# Antibody mutants against V-type ATP synthase subunit F

Target, bacterial V-type ATP synthase subunit F: MHHKIAIIGPKDAVLGFKALGLEAHSALDKDQAIETLQKLAKKTIGEEGFEKPAYAIIFIVEDLAMQIPADDYKKVSAAVMPAIVPIPGPKGTTGFGLKRISKIVEQAVGSDILGDK

Starting antibody Fv, numbered sequentially along each chain: VH: EVQLQESGPSLVKPSQTLSLTCSVTGDSVTDGSWSWIRKFPGNKLEYMGYININGSTNYHPSLKSRISITRDTSKNQYYLQLNSVTTEDTATYYCARKYPGYWGQGTSVTVSS VL: DIVLTQSPATLSVTPGDSVSLSCRASQSVSNTLHWYQQKSHESPRLLIKYASTLESGIPSRFSGSGSGTDFTLSINSVETEDFGMYFCQQNSQYPDTFGGGTKLEIK

Modelled complex:
Amino acid sequence: MHHKIAIIGPKDAVLGFKALGLEAHSALDKDQAIETLQKLAKKTIGEEGFEKPAYAIIFIVEDLAMQIPADDYKKVSAAVMPAIVPIPGPKGTTGFGLKRISKIVEQAVGSDILGDK
Amino acid sequence: EVQLQESGPSLVKPSQTLSLTCSVTGDSVTDGSWSWIRKFPGNKLEYMGYININGSTNYHPSLKSRISITRDTSKNQYYLQLNSVTTEDTATYYCARKYPGYWGQGTSVTVSS
Amino acid sequence: DIVLTQSPATLSVTPGDSVSLSCRASQSVSNTLHWYQQKSHESPRLLIKYASTLESGIPSRFSGSGSGTDFTLSINSVETEDFGMYFCQQNSQYPDTFGGGTKLEIK
Repeated sequence: MHHKIAIIGPKDAVLGFKALGLEAHSALDKDQAIETLQKLAKKTIGEEGFEKPAYAIIFIVEDLAMQIPADDYKKVSAAVMPAIVPIPGPKGTTGFGLKRISKIVEQAVGSDILGDK
Repeated sequence: EVQLQESGPSLVKPSQTLSLTCSVTGDSVTDGSWSWIRKFPGNKLEYMGYININGSTNYHPSLKSRISITRDTSKNQYYLQLNSVTTEDTATYYCARKYPGYWGQGTSVTVSS
Repeated sequence: DIVLTQSPATLSVTPGDSVSLSCRASQSVSNTLHWYQQKSHESPRLLIKYASTLESGIPSRFSGSGSGTDFTLSINSVETEDFGMYFCQQNSQYPDTFGGGTKLEIK
């Protein structure tokens, strides 16, 4: 079983994670973010009657996650899988936030959160 | 390509319920967020509300007590119900994809006795 | 609700003129401000998204600028097909809101 990992955020925050094997999904505002999050969270793999979530983890930049209506966030994060993990966004124009996001994602991937492979 | 088309009555009497249908082609109604927007005489636009992928709705606060947005996945349609209409609800009603902002051509609704 | 104030309400110009339309928000909307054109008997058409990004298929004579509270739609060398209504819209904070519009008309 090969579950995917996705990351949702501004293009400059997410594009580089393709090199780590993550699906990068650009979202420019909260409306794009919640729509993408809901679409990915409902996605399944396998045959009818035996479907499993397509994603093990969906990372989302916390600035966008905080703007999502609380009821919608609760519903999408209620299941154990996919795990919806907010991460710090880039701060200012220095790029320091991008380095922080990369570190958190690399630690999560390296911890074998993807499952039993 | 996503296409939206509104349908429903052009005339509704005061105190009745306005019911409109939006037929969606080129995308699944469960794969997006779908809005109702109206334009009043005088060209003022009002965002009435939307239904999102998981079926949750968000409504304009001034309409919350009398609006309902629902969908039918088997017909690939979504709906507006506006209860207890008055002449102030006379407008052109548009259905639209919330992102990326595709609009139908609109349907004119007059509320008159 | 975030109030969008558009000015001027009406702008009378001759084809070939260059114009700027203003949209001011009552509080910051960052860059989540979009511009629409609506001609008589037509649905609104998206021109500019996220303050400054030109929508595919829109002529390059249209441009947008600004962030936060002050936004401008510019039309370089107005053409006869550009006459009509122009609205700004924000989706930074629900409910989404629209400006009152600027009518661009022939002088």

All structures and effects on binding were computed by prediction rather than measured.

## Heavy-chain contacts from target D31 to K75

The first mutant carried heavy-chain S33->L, and the predicted verdict on binding was an improvement. In CDR-H1, S33 had made a backbone hydrogen bond to target E35. Leucine gave this up and lay lightly against target D31, I34, E35 and Q38, perhaps filling space along the helix that serine left open. Heavy-chain Y50 and N52 gained hydrogen bonds to target D72 and Q38 respectively, while heavy-chain S56 lost its bond to target K75. This mutant became the reference.

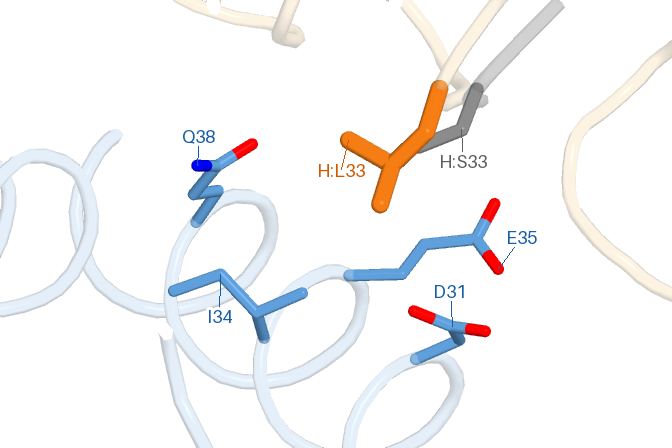
Heavy-chain S33->L beside target D31, I34, E35 and Q38, with the old side chain in gray, the new one in orange and target residues in blue. The close-ups each come from a single predicted structure, whose polar contacts are dashed; a bond that most other predictions lack is treated as absent in the text.

Heavy-chain N58->L with light-chain S92->T was predicted to make the antibody stick about as tightly as before. In CDR-H2, N58 had only grazed target P69 and D72, whereas leucine packed against the proline. Light-chain position 92 stayed at the fringe of target K30 and Q67. Heavy-chain S56 recovered its bond, but other contacts disappeared, including that of light-chain Y94 with target P69, so gains and losses may have cancelled. Neither mutation was kept.

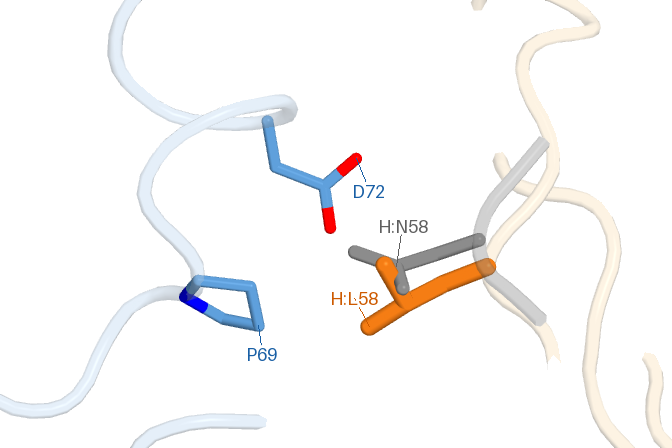
Heavy-chain N58->L with target P69 and D72.

Predicted binding by the mutant with heavy-chain N58->H and Y99->I surpassed that of the reference. Histidine packed on target P69 and D72 and hydrogen-bonded to D72, which heavy-chain Y50 stopped contacting. A polar ring suits this pairing of a proline and a carboxylate. In CDR-H3, isoleucine gave up the tyrosine's hydrogen bond to target Q32 but spread its packing across target D31, Q32 and E35. Heavy-chain N52 lost its bond to target Q38. Either mutation could have supplied the gain, and both entered the reference.

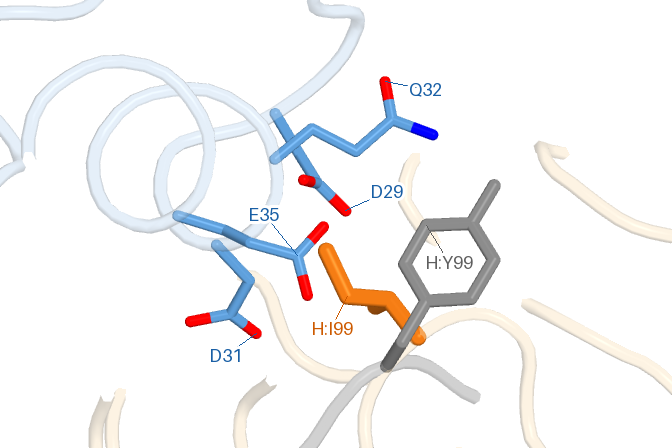
Heavy-chain Y99->I with target D29, D31, Q32 and E35.

## CDR-H1 and its neighbours along the target helix

With heavy-chain T30->R, binding was expected to be comparable to the reference. Both residues hydrogen-bonded to target K42 through the backbone, which probably explained why the side chain mattered little. Heavy-chain R97 no longer sat close to the like charge of target K39, without evident benefit. T30 was retained.

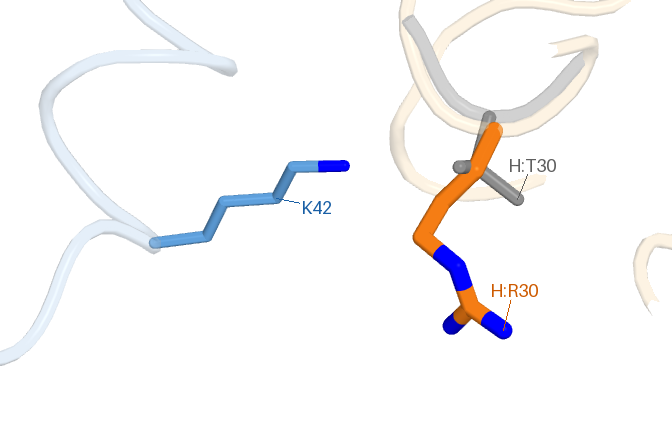
Heavy-chain T30->R next to target K42.

Heavy-chain D31->R together with S56->N sharply reduced predicted engagement of the target. Heavy-chain D31 had packed on target K39 and formed a salt bridge with K42, while heavy-chain S56 had again been hydrogen-bonding to target K75. The mutant could not be placed reliably, so its contacts were unknown. Putting a positive charge beside these lysines was a plausible cause, although S56->N could have contributed. Both were discarded.

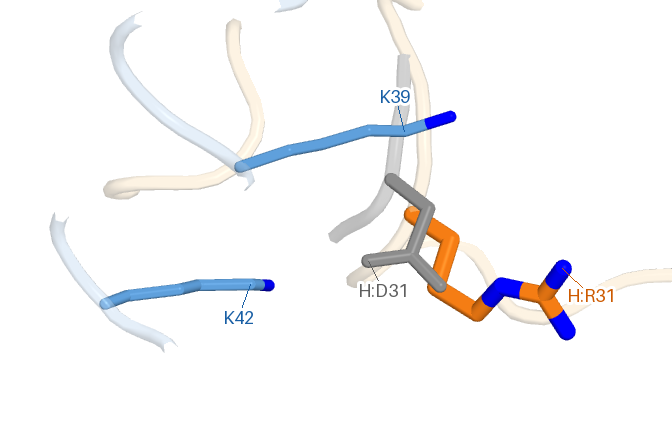
Heavy-chain D31->R laid onto the reference pose, with target K39 and K42.

The computed affinity of the mutant with heavy-chain N52->A and K98->Y came out far behind the reference. N52 in CDR-H2 had packed on target Q38 and by now hydrogen-bonded to target D72. K98 in CDR-H3 had packed on target D31 and formed a salt bridge with it. Again, no trustworthy pose emerged. Alanine lacks a side-chain hydrogen-bond donor and tyrosine lacks the positive charge, so either loss might have been responsible. The reference was unchanged.

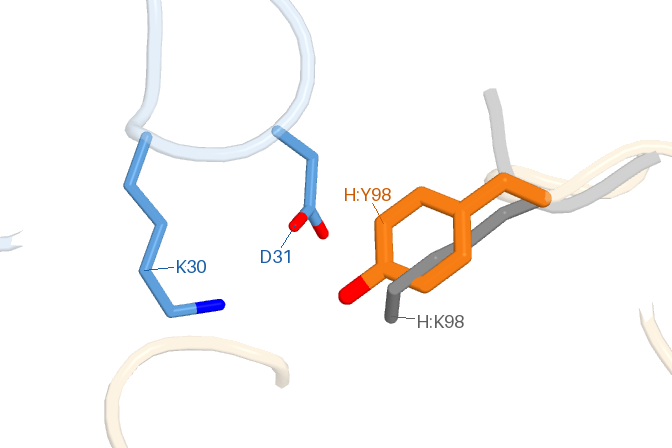
Heavy-chain K98->Y laid onto the reference pose, with target K30 and D31.

For heavy-chain G32->P with L33->I, the predicted verdict was worse binding. Position 32 only brushed target E35 as either residue. L33, which in this reference packed on target D31 and E35, gave way to an isoleucine that packed on target I34 and E35 and made a backbone hydrogen bond to E35. These contacts did not explain the decline, and the pair was dropped.

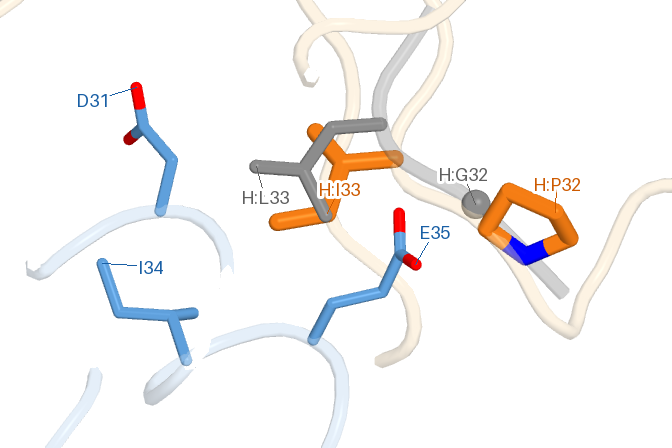
Heavy-chain L33->I and G32->P with target D31, I34 and E35.

Heavy-chain G32->P alone was predicted to make the antibody stick much less tightly. The faint contact with target E35 persisted, so the cause may have lain in the loop itself, since glycine permits backbone angles that proline cannot adopt. The comparison suggested that proline had driven the previous decline and that L33->I had partly cushioned it. G32 stayed.

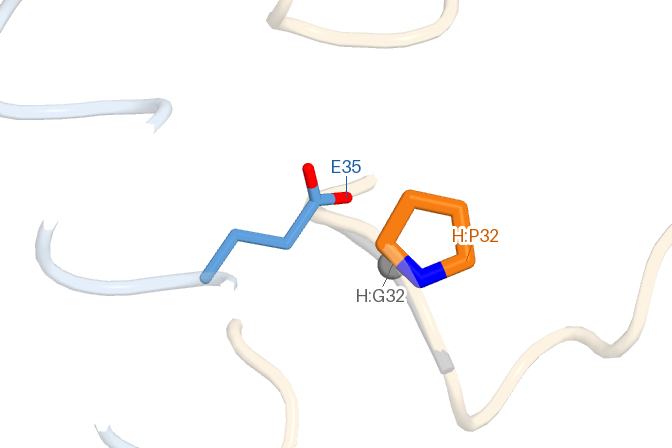
Heavy-chain G32->P near target E35.

Modelled binding by the mutant with heavy-chain N52->S and R97->H resembled that of the reference. Serine lost the packing on target Q38 but preserved the hydrogen bond to target D72. Histidine replaced the arginine's salt bridge to target E35 with a hydrogen bond and removed the like-charge approach to target K39. Heavy-chain L33 also gained packing on target I34 and a backbone bond to E35. Smaller polar residues apparently sufficed in this combination, but neither was adopted.

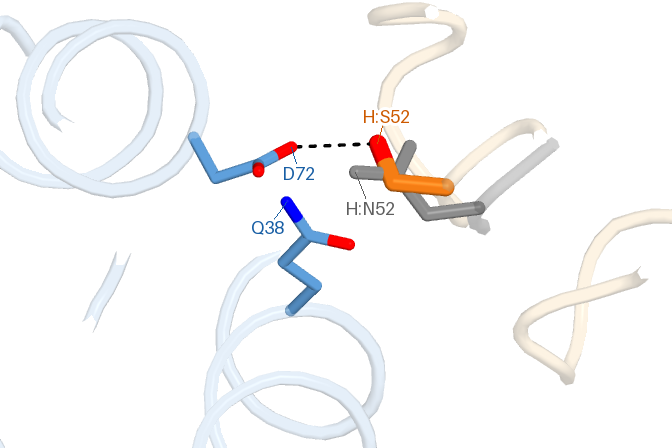
Heavy-chain N52->S with target Q38 and D72.

## The light chain near target L28 to Q32

With light-chain Y50->F, binding was expected to remain comparable. The CDR-L2 tyrosine had packed on target L28 and D29 and hydrogen-bonded to target D29 and Q32. Phenylalanine lost those bonds but packed against the same residues, suggesting that the ring mattered more than the hydroxyl. The reference kept tyrosine.

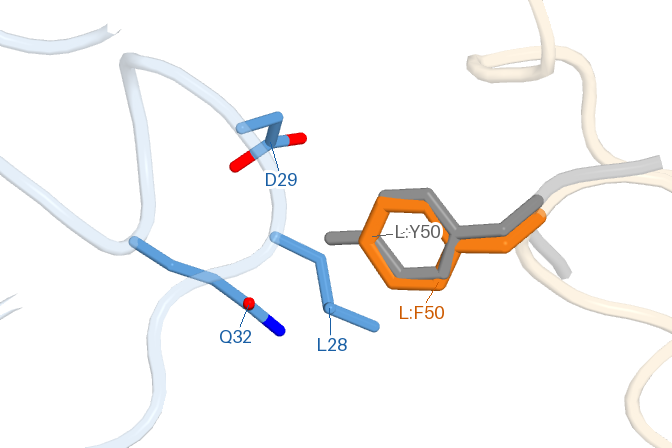
Light-chain Y50->F with target L28, D29 and Q32.

Light-chain S92->D left predicted engagement level with the reference. Like serine, aspartate hardly reached target K30, and no salt bridge formed. This CDR-L3 position seemed too peripheral for a complementary charge to help, and the mutation was set aside.

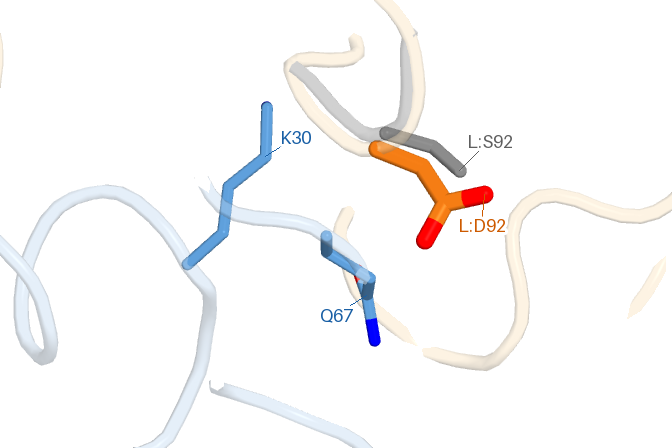
Light-chain S92->D with target K30 and Q67.

## CDR-H2 and the surrounding loops

The predicted affinity of the mutant with heavy-chain N52->R and light-chain S92->T fell far behind the reference. Arginine packed on target D72 and formed a salt bridge with it, but the asparagine's packing on target Q38 was gone. Heavy-chain H58 also lost its packing on target P69 and its bond to D72. Light-chain T92 stayed marginal, while light-chain Y94 gained packing on target K30. Because S92->T had appeared in a neutral mutant, arginine was the likelier cause, perhaps by crowding H58. Neither was kept.

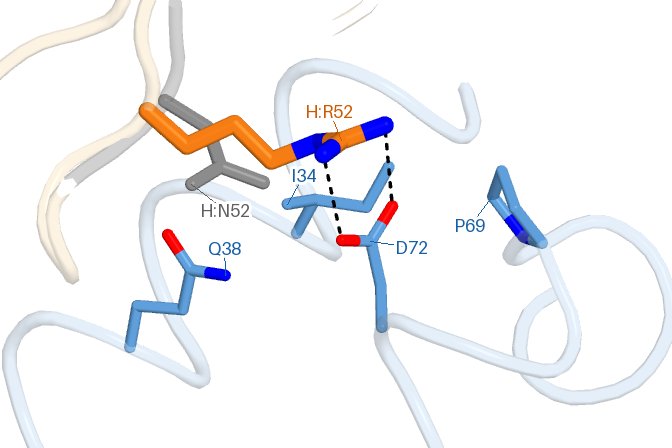
Heavy-chain N52->R with target I34, Q38, P69 and D72.

For heavy-chain N52->G with light-chain Y50->W, the computed verdict was much worse binding. Glycine held no stable contact where asparagine had met target Q38 and D72, and the antibody adopted a different pose. Tryptophan left the tyrosine's site at target L28, D29 and Q32, packing instead on target E62, A65, M66 and P86 and hydrogen-bonding to E62. The missing heavy-chain side chain or the bulkier ring could have upset the original arrangement. Both mutations were discarded.

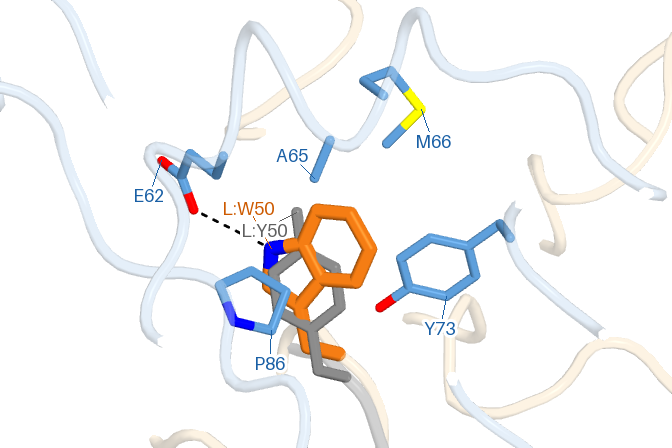
Light-chain Y50->W with target E62, A65, M66, Y73 and P86, with the reference laid onto the new pose.

Heavy-chain N54->A with P100->G was predicted to make the antibody stick more tightly. N54 had only skimmed target Q38 and K75, whereas alanine packed on K75 and made a backbone hydrogen bond to it. The smaller side chain may have let CDR-H2 settle closer. Position 100 had no lasting target contact as either residue, so any effect there was presumably indirect, through CDR-H3 flexibility. The contributions were not separated, and this mutant became the reference.

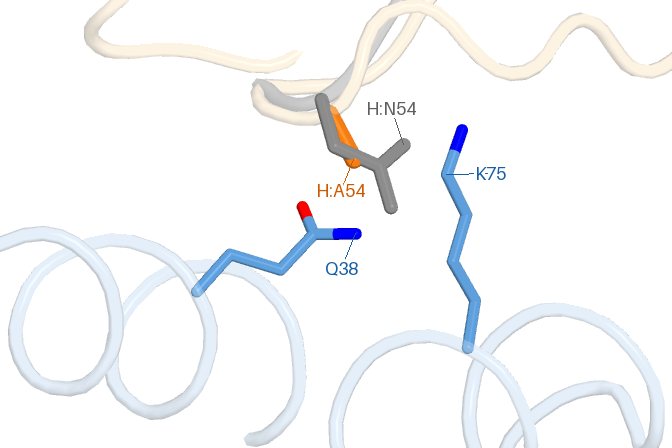
Heavy-chain N54->A with target Q38 and K75.

Predicted binding by the mutant with heavy-chain T30->E and I53->Y trailed that of the reference. Glutamate lost the backbone bond to target K42 and found no steady contact. I53 had packed across target E35, Q38, K39 and K42, with a backbone bond to Q38, but tyrosine kept only the packing on Q38 and K39. Heavy-chain G32 gained a backbone bond to target E35, while heavy-chain D31, N52 and A54 lost their salt bridge, packing and backbone bond respectively. The larger ring may have displaced the loops, though T30->E could have shared responsibility. Neither was carried forward.

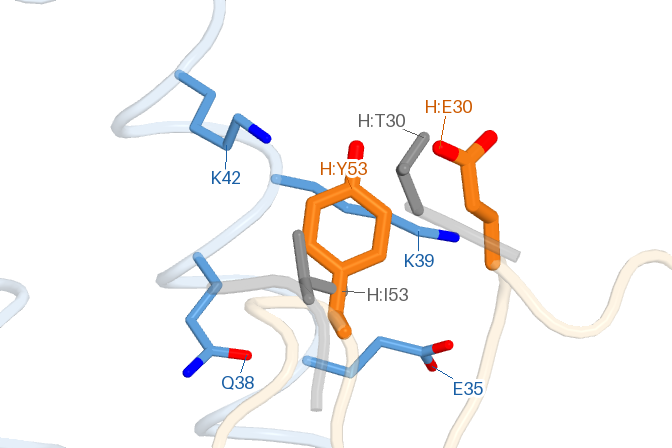
Heavy-chain I53->Y and T30->E with target E35, Q38, K39 and K42.

## The resulting interface

The best design carried heavy-chain S33->L, N54->A, N58->H, Y99->I and P100->G, with the light chain unchanged. Its interface was modelled with confidence, and its predicted binding was far better than that of the starting antibody.

Final sequence: VH: EVQLQESGPSLVKPSQTLSLTCSVTGDSVTDGLWSWIRKFPGNKLEYMGYINIAGSTHYHPSLKSRISITRDTSKNQYYLQLNSVTTEDTATYYCARKIGGYWGQGTSVTVSS VL: DIVLTQSPATLSVTPGDSVSLSCRASQSVSNTLHWYQQKSHESPRLLIKYASTLESGIPSRFSGSGSGTDFTLSINSVETEDFGMYFCQQNSQYPDTFGGGTKLEIK

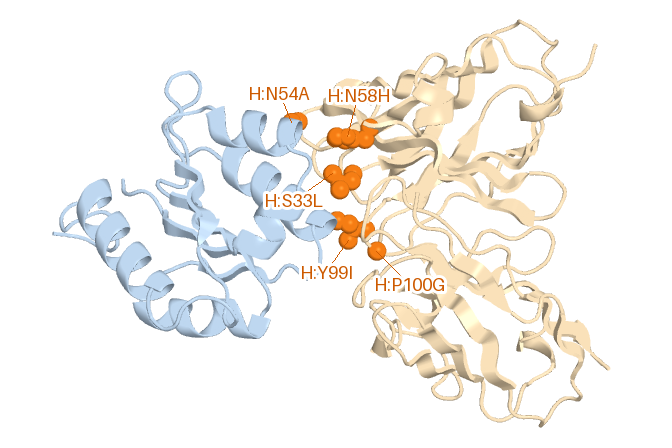
The final complex, with the target in pale blue, the antibody in pale orange and side chains that differ from the start as orange spheres.

Along the target helix from D31 to K42, the predictions favored aliphatic packing by heavy-chain L33, I53 and I99, flanked by complementary charges: heavy-chain K98 opposite target D31 and heavy-chain D31 opposite target K42. Target E35 accepted a polar partner at heavy-chain 97, either arginine or, alongside N52->S, histidine.

Around target P69, D72 and K75, the favored designs had a compact hydrogen-bonding residue at heavy-chain 52, alanine at 54 and histidine at 58. On the light chain, tyrosine or phenylalanine at 50 covered target L28 and D29, N91 hydrogen-bonded to target D29, K30 and D31, and position 92 offered little leverage.

The clearest thing to avoid was proline at heavy-chain 32. On the weaker evidence of paired mutations, the predictions also disfavored reversing the charge at heavy-chain 31, removing it at 98, stripping or greatly lengthening the side chain at 52, and placing glutamate at 30, tyrosine at 53 or tryptophan at light-chain 50.